# Mutating a helical minibinder against a Vibrio helix-turn-helix protein

Target, a helix-turn-helix domain-containing protein from Vibrio (possibly one domain of it): MLSILEVCQMTGKSEKTIYRMMSNGKLPYSQIEGKRFVEEENVWALIPNKASLDKKDSLEQKISTLTNEIIRLSDLIESLIDSKNTYQTSSNDEEQRYATQVKRQHKISSNEMRAQKAKSRLFEELDKLKETNEIPMYRNAPSVTGIHKITGIDRGTISKYLSEWVLRHF

Starting binder, 75 residues: SRMRRLHRRAAEAIAAMHFRIKNGEASLEIMERYVRLLEKFIEIERMIIERGPDDEEAEELLEELIRELDELAAQ

Here is the predicted structure of the unmutated complex.
Amino acid sequence: MLSILEVCQMTGKSEKTIYRMMSNGKLPYSQIEGKRFVEEENVWALIPNKASLDKKDSLEQKISTLTNEIIRLSDLIESLIDSKNTYQTSSNDEEQRYATQVKRQHKISSNEMRAQKAKSRLFEELDKLKETNEIPMYRNAPSVTGIHKITGIDRGTISKYLSEWVLRHF
Amino acid sequence: SRMRRLHRRAAEAIAAMHFRIKNGEASLEIMERYVRLLEKFIEIERMIIERGPDDEEAEELLEELIRELDELAAQ
Repeated sequence: MLSILEVCQMTGKSEKTIYRMMSNGKLPYSQIEGKRFVEEENVWALIPNKASLDKKDSLEQKISTLTNEIIRLSDLIESLIDSKNTYQTSSNDEEQRYATQVKRQHKISSNEMRAQKAKSRLFEELDKLKETNEIPMYRNAPSVTGIHKITGIDRGTISKYLSEWVLRHF
Repeated sequence: SRMRRLHRRAAEAIAAMHFRIKNGEASLEIMERYVRLLEKFIEIERMIIERGPDDEEAEELLEELIRELDELAAQ
């Protein structure tokens, strides 16, 4: 067990800081004959390891940058695939091709609106569940089935957009 | 389409690791390896955009990436 003076010497923190941490419950302590003492293992957690913290911060910043780029590129890829899958060549004349292309463009715009509405609803519900710490989990990741059961949102919608929500908002 | 399925599966594997990392459940070594796999995914995504969604090399690279992500998640 260490005295308050010894804790200050080992951590480089002021007595005021150490007492505040004890008062906030962040530093467990014992009282013996009116004096406060701290277990060594709880003091070691207060000693800064600047090199490890700097490395972690650097990796977290890089992860943020990379995931933002992934979201952007993934959205482009989905649009690219959608564009390919909706194109069809008619065997008929130019009038029929024009009418088909107009119908395809209208359908794509309507589908994009429905998809964006479904995505927005899903993200709102996931944000609510995150705020209340109620996101259902399966194998240490958010559960599609669990989210479906809580929100009623279609599993296909959840499967399509859950990954983006995790990367962007978690 | 096969590209859509593989691309979404890779995104799912990445999201699972991202969730683990954000919860503080990953060592620095795991985080470093995750960063390298994110960089690989970006390169594959750029390849898909440049070459088109039918590119067989990009599909093979996505399958490899998915295996590497699943192996990382098992640690």

The site had two parts. Binder helix 2 lay along a target helix presenting hydrophobic L59, I63, L66, I70, L73 and I77, bordered by charged residues. Binder helix 1 ran from target E78 to a patch formed by P142, S163, V166, L167 and F170.

All structures and binding outcomes here were predicted, and none was measured. Each variant was built on and compared with the reference, the best design so far. Unless labelled otherwise, residues numbered below 50 are the binder's and higher ones the target's.

## 1. R8→Y/A11→G/L38→R

R8 formed a salt bridge with E78 but sat near like-charged K160. A11 grazed S163, and L38 lay against I63, L66 and I70. Computed binding was unchanged. Y8 hydrogen-bonded to E78, the G11 backbone to S163, and R38 to T67 and the I63 backbone. These bonds and the relieved repulsion may have offset losing the salt bridge.

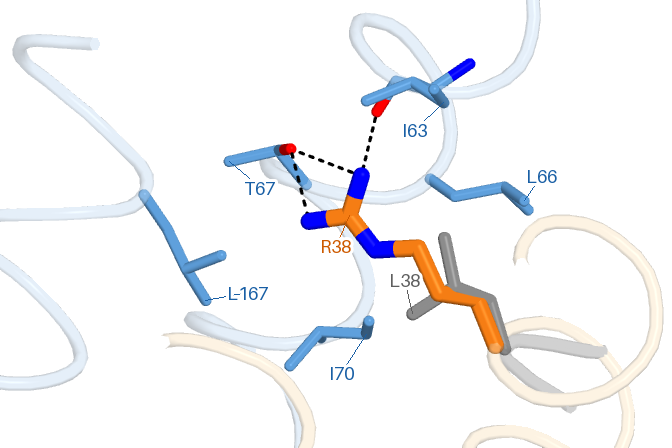
Binder L38→R (old side chain gray, new orange) with target I63, L66, T67 and I70 in blue. Each close-up shows one of several predicted models, with close polar atoms joined by dashes; the text follows the consensus of the predictions, so the two can differ.

## 2. R4→H/E12→G/F19→L

R4 paired with E78 and D82, E12 brushed S159 and S163, and F19 touched M137, N140, A141, P142 and F170. The predicted effect was neutral. H4 hydrogen-bonded to E78 and the G12 backbone to S163, while L19 retained only P142 and F170. The smaller side chains were tolerated here, perhaps helped by new contacts elsewhere.

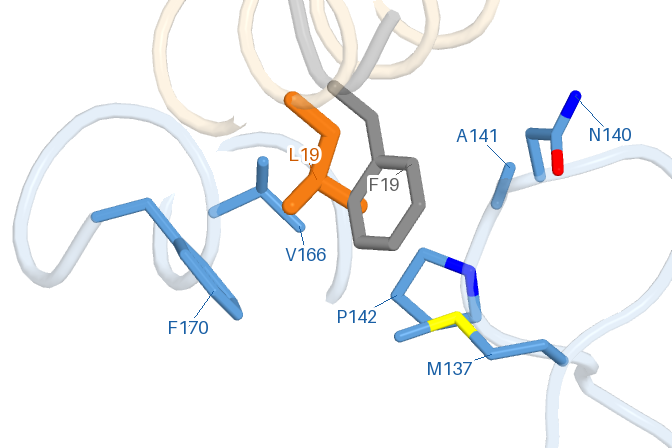
F19→L beside target M137, N140, A141, P142 and F170.

## 3. E12→D/E45→Q/I49→L

E12 had little contact. E45 lay against L73 and I77 and hydrogen-bonded to S74, while I49 touched L73, L76 and I77. The variant scored level with the reference. D12 bonded to S163, Q45 added a bond to the I70 backbone, and L49 kept the same partners. H7 lost its bond to S74, possibly cancelling any gain.

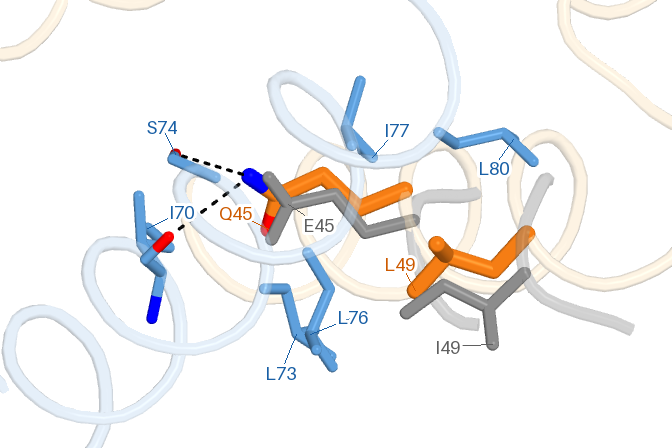
E45→Q and I49→L with target I70, L73, S74, L76 and I77.

## 4. I49→L

This mutation alone replaced the isoleucine resting on L73, L76 and I77. Computed binding held steady. Leucine touched the same residues, suggesting that this hydrophobic surface accepted either branching pattern.

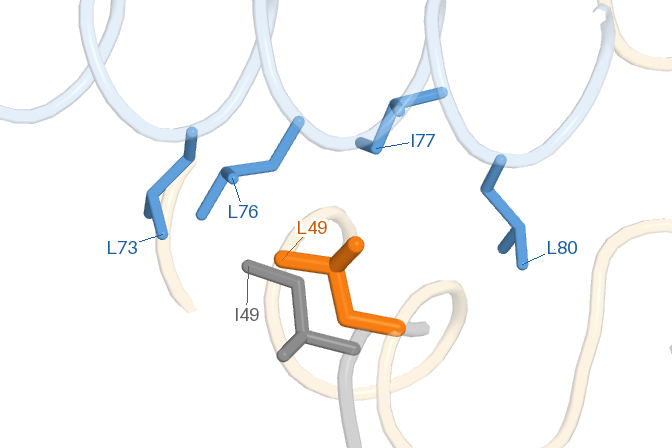
I49→L against target L73, L76, I77 and L80.

## 5. E45→Q

The glutamate beside L73, S74 and I77 became an amide. The predicted effect was negligible. Q45 kept those contacts and bonded to the I70 backbone, while H7 again lost its bond to S74. With no salt bridge at stake, the charge appeared dispensable.

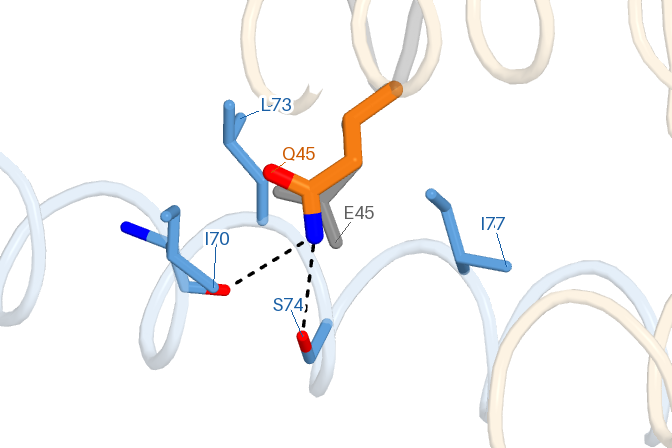
E45→Q with target I70, L73, S74 and I77.

## 6. V35→I

V35 sat against K62 and I63. The variant scored alongside the reference. I35 also reached L59 and L66, so there was evidently room for another carbon, but broader contact brought no predicted benefit.

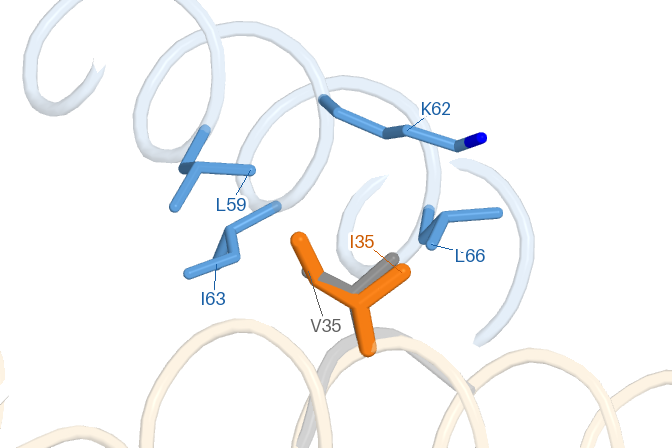
V35→I among target L59, K62, I63 and L66.

## 7. I14→M/A16→S/E32→L

I14 touched L167, A16 skimmed A141, and E32 lay against L59 while forming a salt bridge with K55. Computed binding stayed where it was. M14 extended to T67 and I70, S16 made no lasting contact, and L32 retained only L59. Added hydrophobic contact may have balanced the lost charge pair.

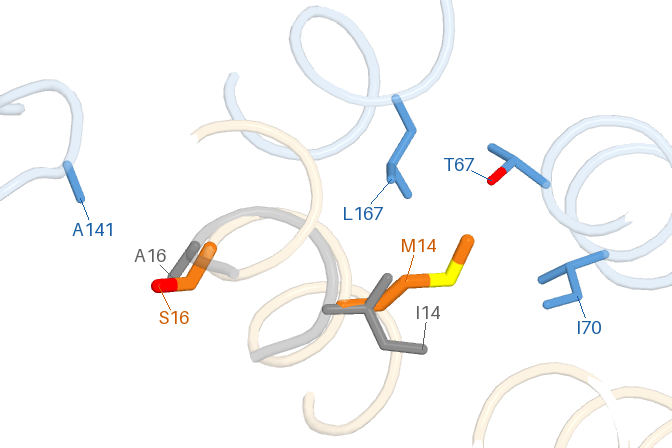
I14→M and A16→S with target T67, I70, A141 and L167.

## 8. N23→T

N23, on helix 1, made only glancing contact with F170. Computed binding went up sharply, and this variant became the reference. T23 settled against F170, and H18 now touched that ring too. Along helix 2, L38 gained T67 and I42 gained L73. Threonine's methyl group probably suited the aromatic surface better than a polar amide did.

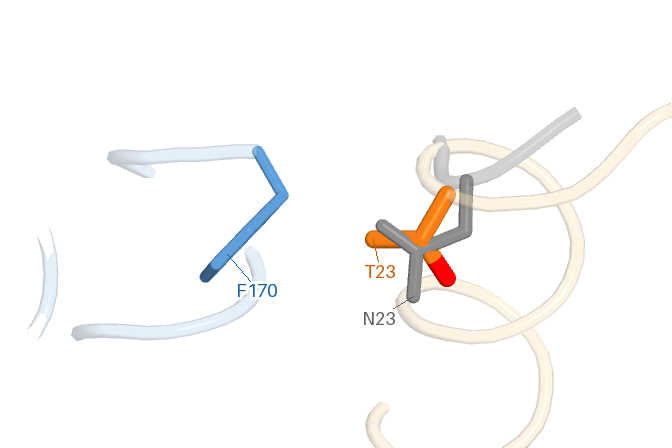
N23→T beside target F170.

## 9. A11→L/G24→Q/L38→Q

A11 grazed S163, G24 in the loop had no stable partner, and L38 touched I63, L66, T67 and I70. The predicted effect was positive, and all three mutations were carried forward in the new reference.

L11 rested on S163 and Q24 brushed N140. Q38 kept the hydrophobic contacts and hydrogen-bonded to T67, a plausible fit for a hydroxyl amid nonpolar residues. However, R38 had also bonded to T67 in a neutral variant, and no single mutation could be credited.

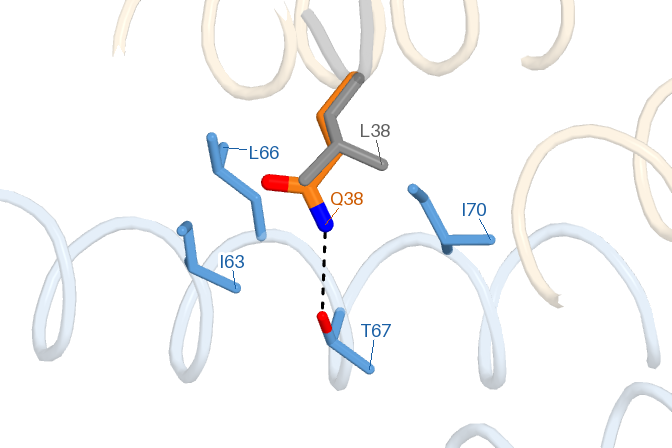
L38→Q with target I63, L66, T67 and I70.

## 10. F19→I/M31→Q/E45→Q

F19 spanned M137, N140, A141, P142, V166 and F170. M31 touched K56, L59 and E60, and E45 bonded to S74. The variant scored below the reference. I19 lost M137 and N140, Q31 shifted to L59 and I63, and H18 left T67 and F170. Q45 again reached the I70 backbone. Since it had been neutral alone, positions 19 and 31 were likelier causes.

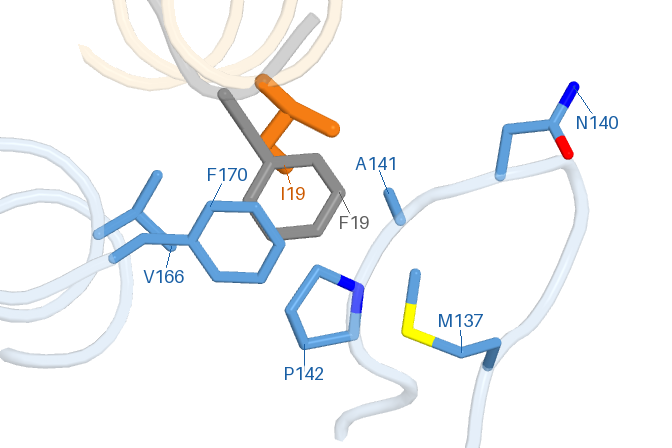
F19→I with target M137, N140, A141, P142, V166 and F170.

## 11. V35→I/I42→T/R46→Y

V35 touched K62 and I63, I42 lay across L66, E69, I70 and L73, and R46 formed a salt bridge with E69. Computed binding did not move appreciably. I35 added L59, T42 retained only I70 and L73, and Y46 touched L73 and hydrogen-bonded to E69 and R72. Tyrosine may have compensated for the smaller residue at 42.

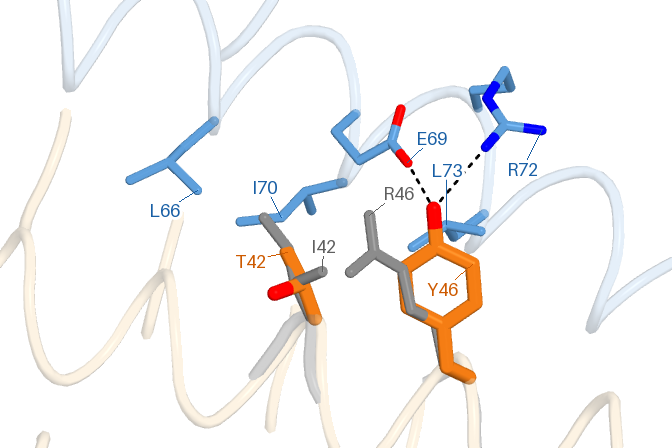
I42→T and R46→Y with target L66, E69, I70, R72 and L73.

## 12. A15→V

A15 nestled against S163, V166 and L167. The predicted effect was negative. Valine kept those partners, but I14 lost L167 and H18 lost F170. The bulkier, β-branched side chain probably wedged helix 1 away from a surface that alanine fitted closely.

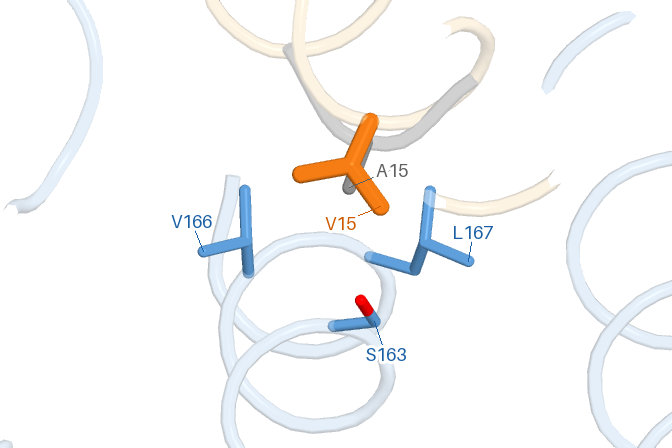
A15→V against target S163, V166 and L167.

## 13. I21→M/K22→Y/Q24→T

I21 had no consistent target contact, K22 lay against F170, and Q24 brushed N140. Computed binding went down. M21 reached I63 and Y22 stayed on F170, but T24 lacked a partner. H18 lost T67 and M31 lost E60. The contacts did not reveal which mutation was responsible.

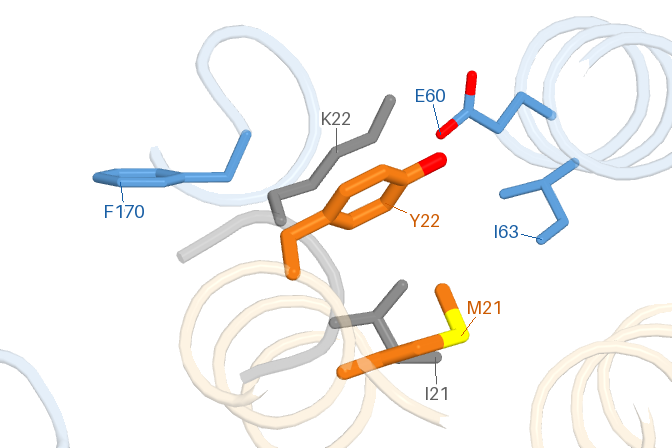
K22→Y and I21→M with target E60, I63 and F170.

## 14. F19→M/M31→Y/Y34→I

F19 covered the patch around P142, M31 touched K56, L59 and E60, and Y34 rested on I63. The variant scored far below the reference. M19 lost N140 and A141, Y31 added I63 and a hydrogen bond to E60, and I34 kept I63. H18 lost F170, and the E32 salt bridge to K55 broke. The ring at 31 may have displaced helix 2, though its effect was not isolated.

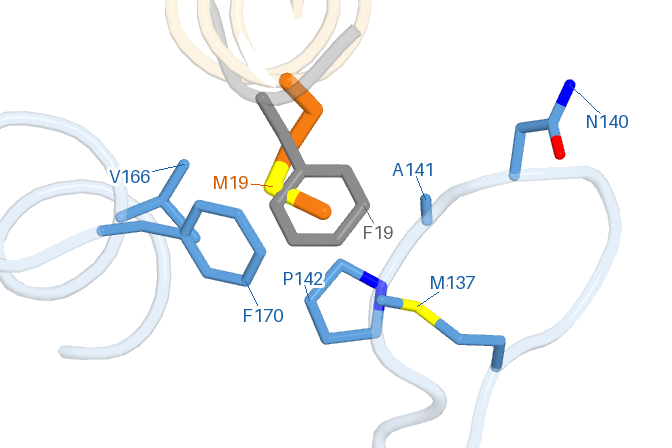
F19→M with target M137, N140, A141, P142, V166 and F170.

## 15. L28→Y

L28 lay against K55 and K56 near the start of helix 2. The predicted effect was neutral. Y28 touched S52 and K56 and hydrogen-bonded to the S52 backbone, while M31 lost K56 and E60. This edge of the site seemed to trade one contact for another.

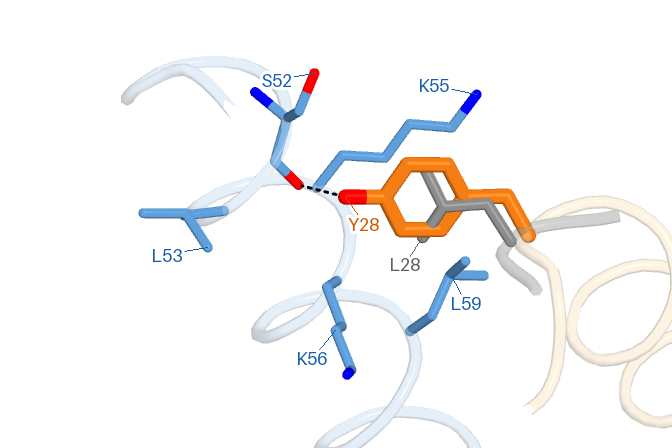
L28→Y beside target S52, L53, K55 and K56.

## 16. E39→D

E39 formed a salt bridge with K62 and touched L66. Computed binding was essentially unchanged. The shorter aspartate scarcely reached either residue, suggesting that this charge pair contributed little.

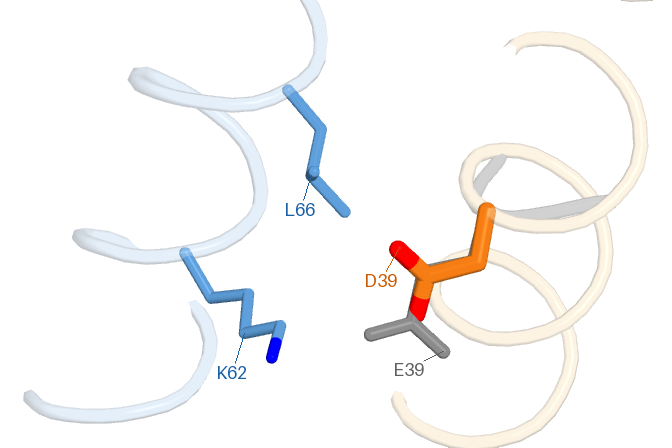
E39→D with target K62 and L66.

## 17. F19→M/Y34→H/F41→Y

F19 sat on the P142 patch, Y34 on I63 and F41 on I70. The variant scored below the reference. M19 again lost N140 and A141, H34 made no lasting contact, and Y41 kept I70. H18 moved from T67 and F170 to V166. Reduced coverage at 19 or 34 was a plausible cause.

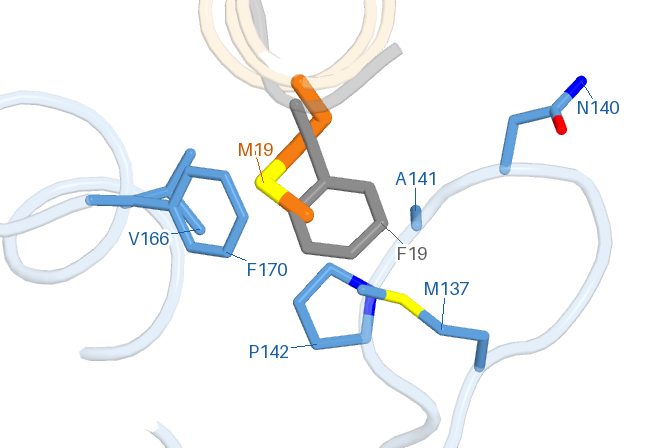
F19→M beside target M137, N140, A141, P142, V166 and F170.

## What the predictions favor

The best design was variant 9, carrying A11→L/N23→T/G24→Q/L38→Q. Its computed binding was far above the start, and its interface was confidently predicted.

Final binder: SRMRRLHRRALEAIAAMHFRIKTQEASLEIMERYVRLQEKFIEIERMIIERGPDDEEAEELLEELIRELDELAAQ

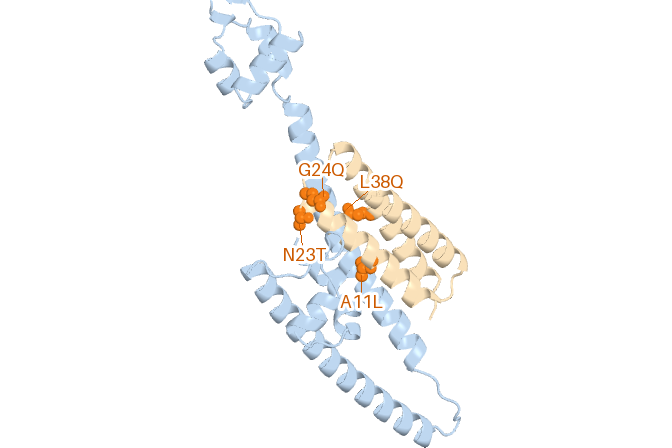
The final complex, target pale blue and binder pale orange, with side chains changed from the start as orange spheres.

On helix 1, the predictions favored threonine at 23 against target F170, the only gain traced to one mutation, and a small alanine at 15 against S163, V166 and L167. Phenylalanine was the safest choice at 19. Leucine was tolerated in the starting design, but every later variant replacing the ring scored lower, always with other mutations present. L11, Q24 and Q38 were favored as a set.

On helix 2, the favored design covered the target's stripe from L59 to I77 with the largely nonpolar M31, Y34, V35, F41, I42 and I49, and placed a hydrogen-bonding side chain at 38 beside T67. Positions 28, 35, 39, 45 and 49 accepted the substitutions tried, and the salt bridges tested appeared replaceable.

The predictions argued against added bulk at 15 and, less certainly, against replacing M31 or Y34 or changing 21, 22 and 24 together. Extra contacts alone did not reliably raise computed binding, and most declines coincided with binder H18 losing its side-chain contact with target F170.